Design review of a nanobody against a DUF3127 domain-containing protein

The target was a DUF3127 domain-containing protein from Prevotellaceae, used as this sequence: MIHIEGPIIKILPEKSGISQSGREWRERDVVIEHVTSLQYPKNIVVTFRGAQVDVVNQLGNGDAVGCDISIDTREWQGRWFNAVTGYNLMKLK

The starting nanobody, numbered sequentially along its chain, was: QLQLVESGGGLVQAGGSMRLSCAASRNIDYFLMGWHRQAPGKQRELVAKIVFTSTDYADSVKGRFTISRDNTKNTVYLQMNSLKVEDTAVYYCAARQLGKSTLYWGQGTQVTVSS

The two are predicted to dock like this:
């Protein structure tokens, strides 16, 4: 996994549902400026799931955070999508 | 949309101290703020930047300069200590809102360090 750090730019609304196997799921997307620069910033959207959503729900826009990310790529109808899942989310001091 | 006004520049003897201020025309809570400088015949260079409580400095000023911010006054400061002749430059305040690409600049304030 890759470690990233940076300020939270935006926390998107929590999503939830029931999978085909009947398991409840929760997720919440967080936009992080993981390369903090006046001129050349880089942002990443990170999806937090399950118990990690409770950690997200204690945070706000502007909080400096650290987490580990896993990137999974999948194809749909000739288009390729990167999915970024976050783990070990923590607020930095 | 965002105006930045620097103040506090002037003439100072080497070894002296000076504090620059940058007043913003609106709330800066979600802005990355910084100070750049441009000496005669040189390219503009980053001196210091601050986002929330995280600060970063150019190697040439580490230990001598301190950037800070007061969000209640929409103001960013640069405390410059142990000034050297090579610190002579026009100092510019810069700002970028997190998540946006627009970079705002002040008009600059002259700092002159005499030996």

All structures and binding effects described here were computed, and none was measured.

The first variant put L32Y/F52Y/R96L on the binder, and predicted affinity fell below that of the starting design, which remained the template, the best design so far. In the template, R96 in CDR3 formed a salt bridge with target E33 and hydrogen-bonded to the backbone of target S37 and L38. L32 in CDR1 lay against target T36, S37 and L38, and F52 in CDR2 against target P7 and G62. The variant had no reliable pose, but leucine cannot make arginine's polar bonds, a plausible cost.

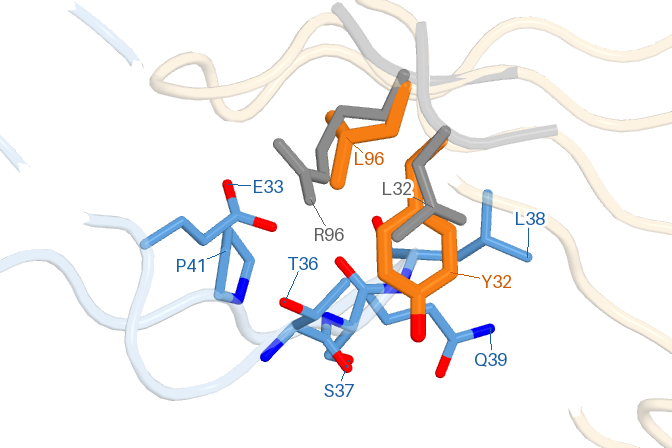
R96L and L32Y overlaid on the template's pose near target E33, T36, S37, L38, Q39 and P41, with old side chains gray, new ones orange and target residues blue. Dashes in these pictures mark polar contacts in a single prediction; the text counts only contacts that most of the models share.

With F52T/R96F, predicted binding suffered. Threonine offered less surface to target P7 and G62, and phenylalanine had no charge to pair with target E33. Either could have mattered, though the binder could not be placed with confidence.

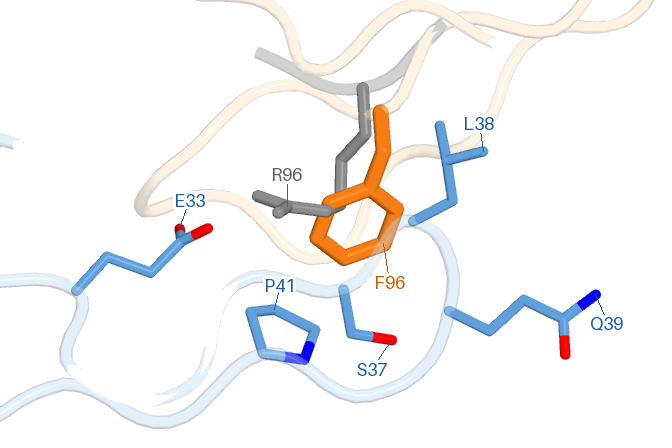
R96F overlaid on the template's pose near target E33, S37, L38 and P41.

Relative to the template, F52Y/R96W made the nanobody a poorer predicted binder. Position 52 stayed aromatic, while a bulky neutral ring replaced the arginine facing target E33. No dependable pose emerged, so a mismatch with that polar site was only an inference.

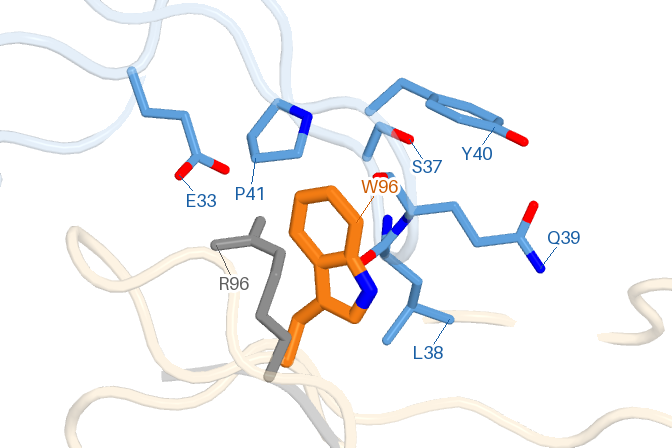
R96W overlaid on the template's pose near target E33, L38, Y40 and P41.

Binding after L32A/A94Y was predicted to be reduced. The changes shortened a leucine resting on the target's T36 to L38 loop and enlarged a CDR3 alanine that only grazed target L38. Lost packing and crowding were both possible, with no trustworthy pose to distinguish them.

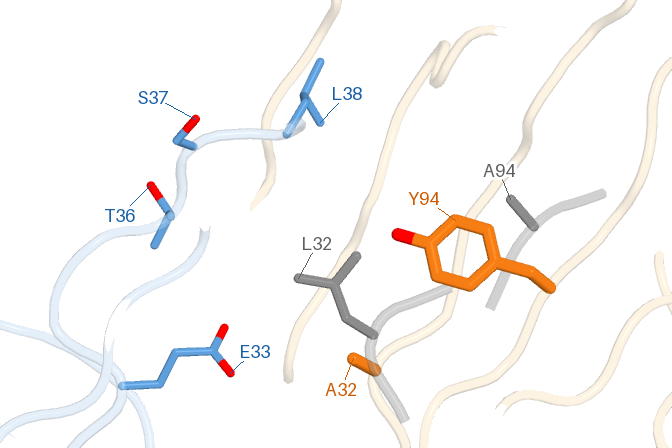
L32A and A94Y beside target E33, T36, S37 and L38.

The variant A94G/A95S roughly matched the template in computed affinity and was not kept. Both CDR3 positions only brushed target L38, before and after, which may explain why swaps among small residues were tolerated. Binder framework residue W105 gained contact with target L38 without evident benefit.

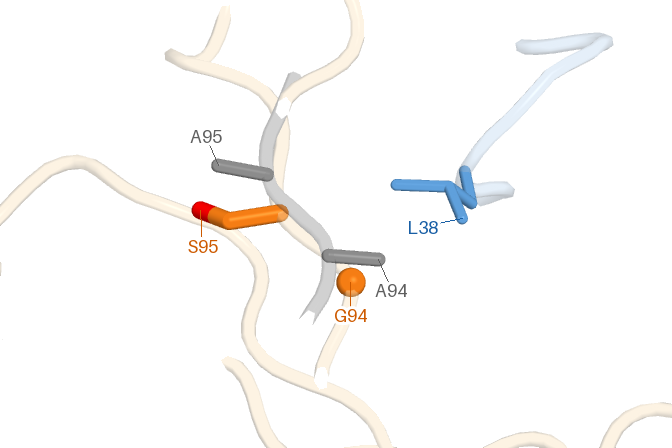
A94G and A95S beside target L38.

With M33G/F52W/L98W, modelled binding weakened. In the template, M33 in CDR1 had scarcely reached target L38, while F52 and the CDR3 residue L98 both met target P7. Tryptophans at both positions might have crowded that proline, and glycine might have loosened CDR1, but the pose was too uncertain to tell.

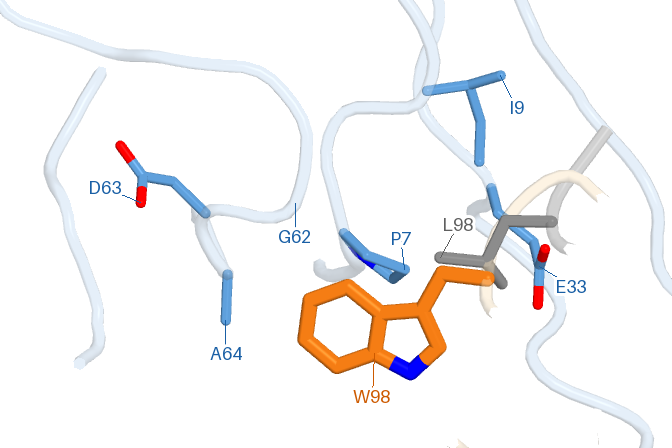
L98W beside target P7, I9, E33, G62 and A64.

Compared with the template, A94G/L103V gave a better predicted binder, which became the new template. In CDR3, V103 kept the leucine's contacts with target L38 and Q39, and G94 remained marginal. Binder framework residues H36 and W105 now also met target L38, suggesting that smaller side chains let it settle against the framework. A94G had brought no gain alongside A95S, which hinted at a role for valine without isolating it.

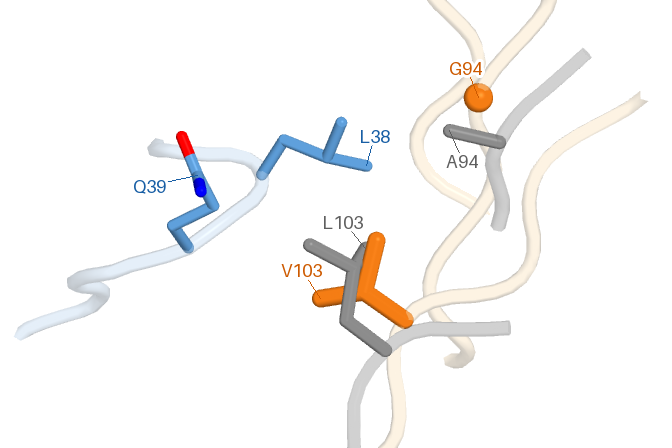
L103V and A94G beside target L38 and Q39.

Predicted binding after L32F/R96I/V103W was greatly reduced. All three template residues had touched target L38, so larger rings at 32 and 103 may have left it too little room, while isoleucine could not form the salt bridge to target E33. No credible pose was available to check either idea.

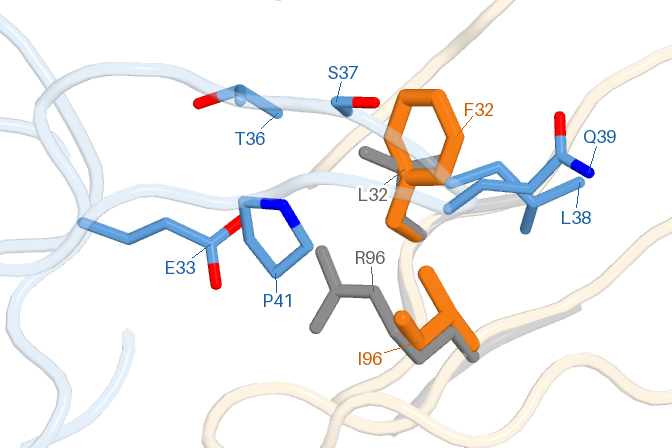
L32F and R96I overlaid on the template's pose near target E33, T36, L38 and P41.

The variant F52N/R96K fell far below the template in predicted affinity and had no well-defined pose. Lysine kept the positive charge but lacked arginine's flat, branched group, which had reached both target E33 and the nearby loop backbone. Charge alone may have been insufficient, although replacing the ring against target P7 with polar asparagine could also have explained the loss.

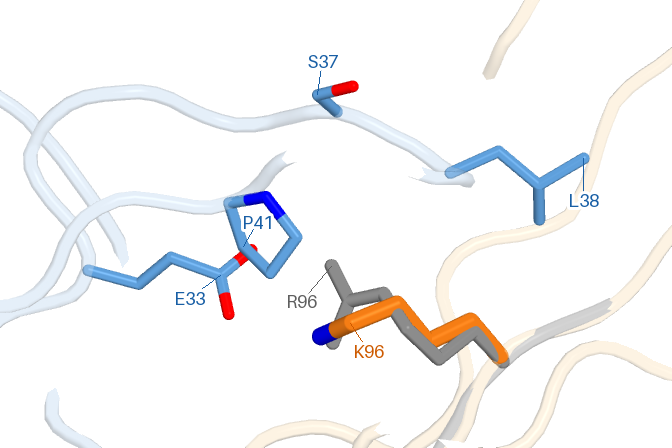
R96K overlaid on the template's pose near target E33, S37, L38 and P41.

With F52Y/S54Y/G99M, predicted binding improved greatly, and all three changes entered the template. Where F52 had met target P7 and G62, Y52 lay against target I9, N61 and G62 and hydrogen-bonded to the backbone of I9. Also in CDR2, S54 had made no steady contact, whereas Y54 covered target P7, T36, G62 and A64. In CDR3, G99 had only skimmed target I9 and E33, while M99 reached I9, V31 and N43 on the target's strands.

Binder Y30 lost its contacts with target N61 and G62, including a hydrogen bond. Broader coverage of a largely nonpolar surface probably outweighed that loss, though no single change could be credited.

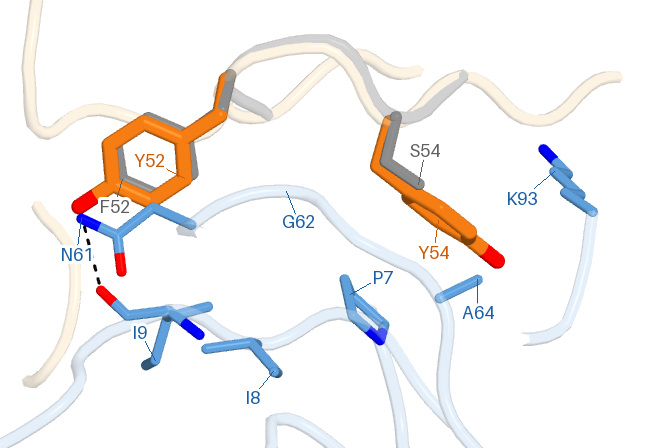
F52Y and S54Y near target P7, I9, N61, G62 and A64, with the old binder overlaid on the new pose.

Against this template, K49H/V51F/Y52H made a far poorer predicted binder. In CDR2, K49 had hydrogen-bonded to the backbone of target T36, V51 had touched target P7, and Y52 had bonded to target I9. The shorter histidines may have failed to span those distances, and phenylalanine may have been too large, but the variant's placement was unresolved.

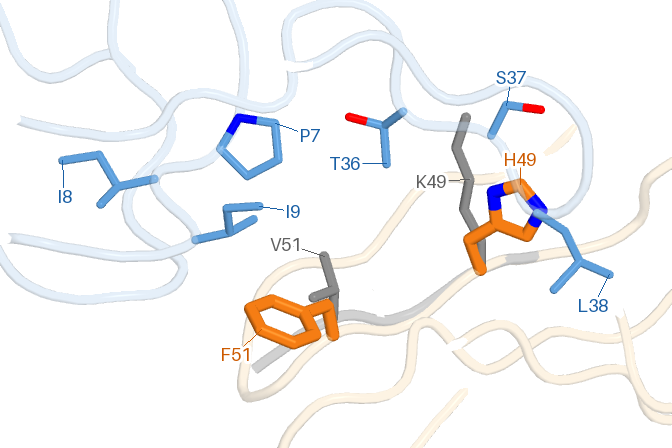
K49H and V51F overlaid on the template's pose near target P7, I9, T36 and L38.

Computed binding after K49Q/Y52S/V103H was sharply reduced. Binder Q49 preserved the backbone bond to target T36, and H103 still met target L38 and Q39. Binder S52, however, lost the bond to target I9 and hardly reached G62, while binder Y54 left target P7 and G62 and picked up L92. Disruption of the tyrosine pair seemed the likeliest cause, though it was not isolated.

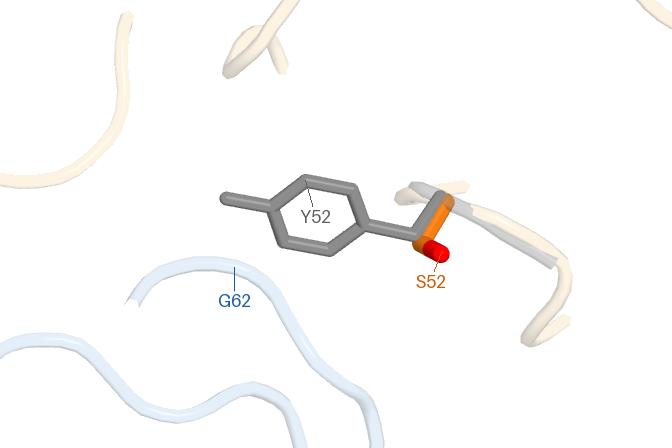
Y52S near target G62, with the old binder overlaid on the new pose.

The variant L32N/R96L had much lower predicted affinity than the template. Binder L96 retained only the contact with target P41, giving up the salt bridge and backbone bonds. Target E33 found new partners in binder N32 and K49, but K49 lost its bond to target T36, and binder V103 came away from target L38. Pairing E33 by other means apparently could not replace a hold on the target's loop.

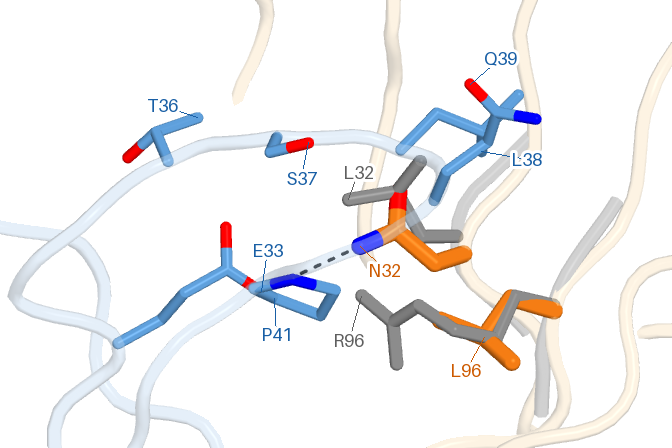
R96L and L32N beside target E33, T36, S37, L38 and P41.

With Y54N/L98T, modelled binding suffered heavily. Binder N54 still touched target P7 and G62 and added a hydrogen bond to the G62 backbone, but no longer reached target T36 or A64. Binder T98 met target I9, as the leucine had. Both replacements were smaller and more polar, suggesting that buried nonpolar surface was worth more here than the added bond.

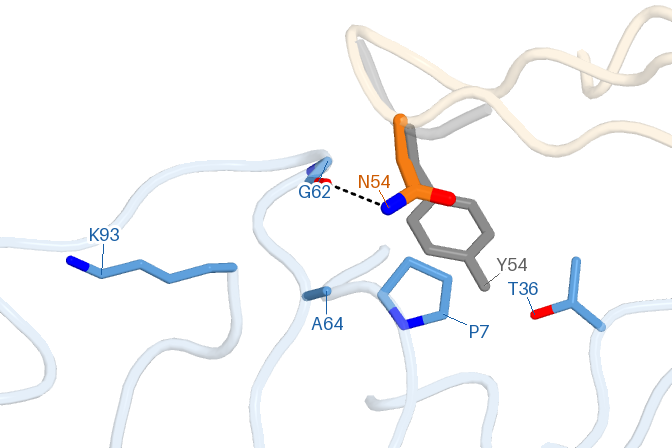
Y54N beside target P7, T36, G62, A64 and K93.

Relative to the template, L32A/Y52F/Y54S produced a weaker predicted binder, and the pose shifted. Lacking the hydroxyl, binder F52 lost the bond to target I9 and moved to target E5, G6, A64, L92 and K93. Binder S54 traded the tyrosine's broad coverage for contact and a backbone hydrogen bond with target E5, and binder A32 only brushed target V35 and L38. The tyrosines therefore appeared to help fix where the binder sat.

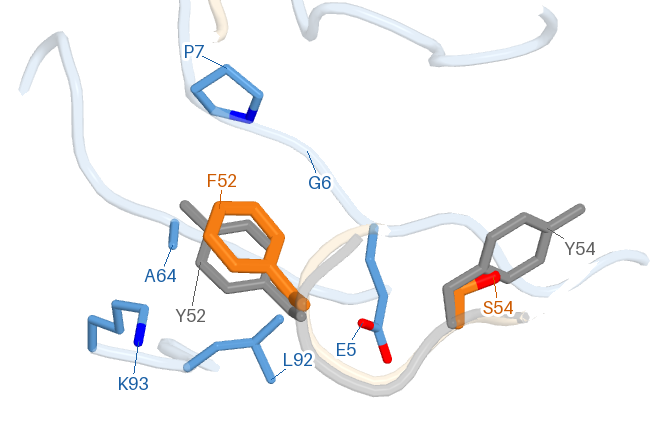
Y52F and Y54S near target E5, G6, A64, L92 and K93, with the old binder overlaid on the new pose.

Predicted binding after Y52Q/T53Q was greatly reduced. Binder Q52 kept only the contact with target G62, losing N61 and the bond to I9. Binder T53 had just grazed target N61 and G62, and Q53 found no steady partner. Binder Y54 again left target P7 and G62 and picked up L92, as it had alongside serine at 52, suggesting that one tyrosine helped to position the other.

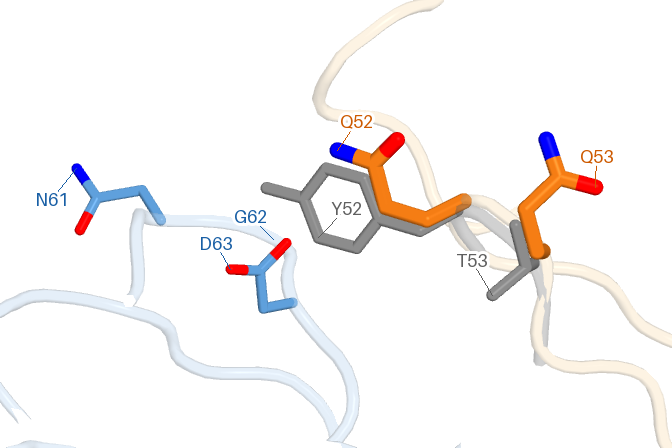
Y52Q and T53Q near target N61, G62 and D63, with the old binder overlaid on the new pose.

The variant L32A/V51I had higher predicted affinity than the template and replaced it. Binder A32 gave up most of the leucine's contact with target L38. Position 51 moved from target P7 to T36, and binder K49 gained a hydrogen bond to that threonine. A closer fit around T36 was a reasonable explanation, but the changes were not tested separately. L32A had also appeared in two variants predicted to be weaker, so its value may have depended on the accompanying changes.

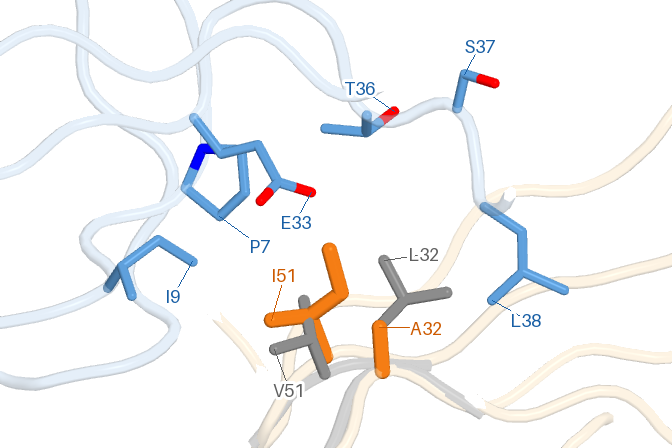
V51I and L32A beside target P7, T36, S37 and L38.

With Y30F/Y52F/Y54S, computed binding fell steeply, and the pose shifted. Binder F30 reached target A64 and K93, where Y30 had made no steady contact. Binder F52 again lost the bond to target I9 and moved to target E5, G6, A64, L92 and K93, while S54 held only target E5. Binder K49 and I51 slid from target T36 to V35, and R96 lost its salt bridge with target E33. The new contacts apparently could not make up for those losses.

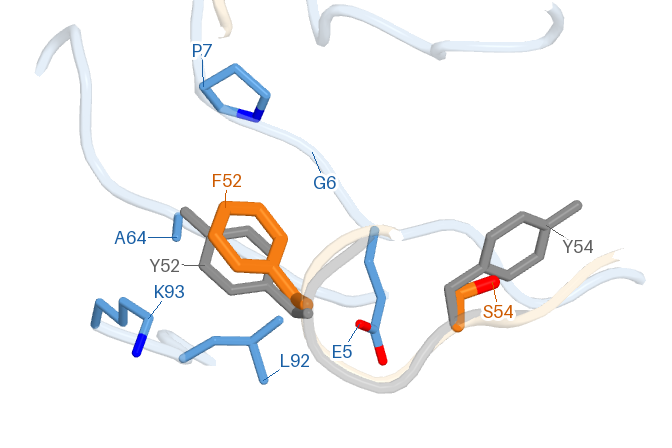
Y52F and Y54S near target E5, G6, A64, L92 and K93, with the old binder overlaid on the new pose.

The best design overall carried L32A/V51I/F52Y/S54Y/A94G/G99M/L103V. It had a confidently modelled interface and was predicted to bind far better than the starting nanobody. Its sequence was: QLQLVESGGGLVQAGGSMRLSCAASRNIDYFAMGWHRQAPGKQRELVAKIIYTYTDYADSVKGRFTISRDNTKNTVYLQMNSLKVEDTAVYYCGARQLMKSTVYWGQGTQVTVSS

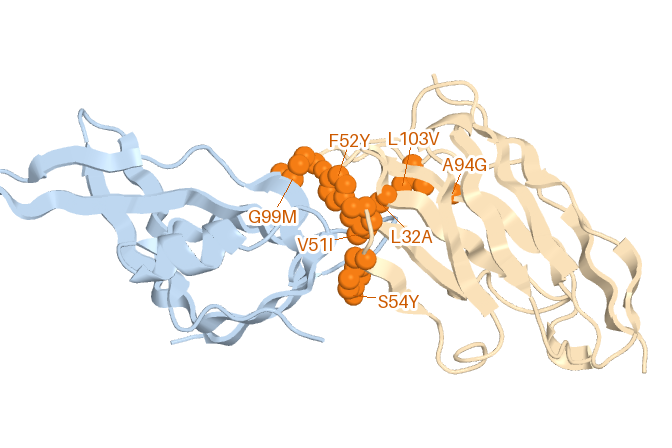
The whole final complex, with the target pale blue, the binder pale orange and the side chains that differ from the start as orange spheres.

The predictions favored a binder that held two neighboring parts of this target. At target E33 and the loop from T36 to P41, they favored arginine at binder position 96, which paired with E33 and bonded to the L38 backbone. Binder K49 and I51 held target T36, while V103, H36 and W105 surrounded target L38, with small residues at 32 and 94 probably leaving it room. On the largely nonpolar surface around target P7, I9, G62 and A64, they favored tyrosines at binder positions 52 and 54, the first bonding to the I9 backbone and the second providing broad cover. Nonpolar L98 and M99 on the binder also lay against target I9.

Predicted binding fell in every variant that replaced binder R96, even with lysine, removed either tyrosine once the pair was in place, or introduced a bulky ring at binder position 32, 51, 94, 98 or 103. Those were the changes to avoid, with the caution that each was tested only alongside others.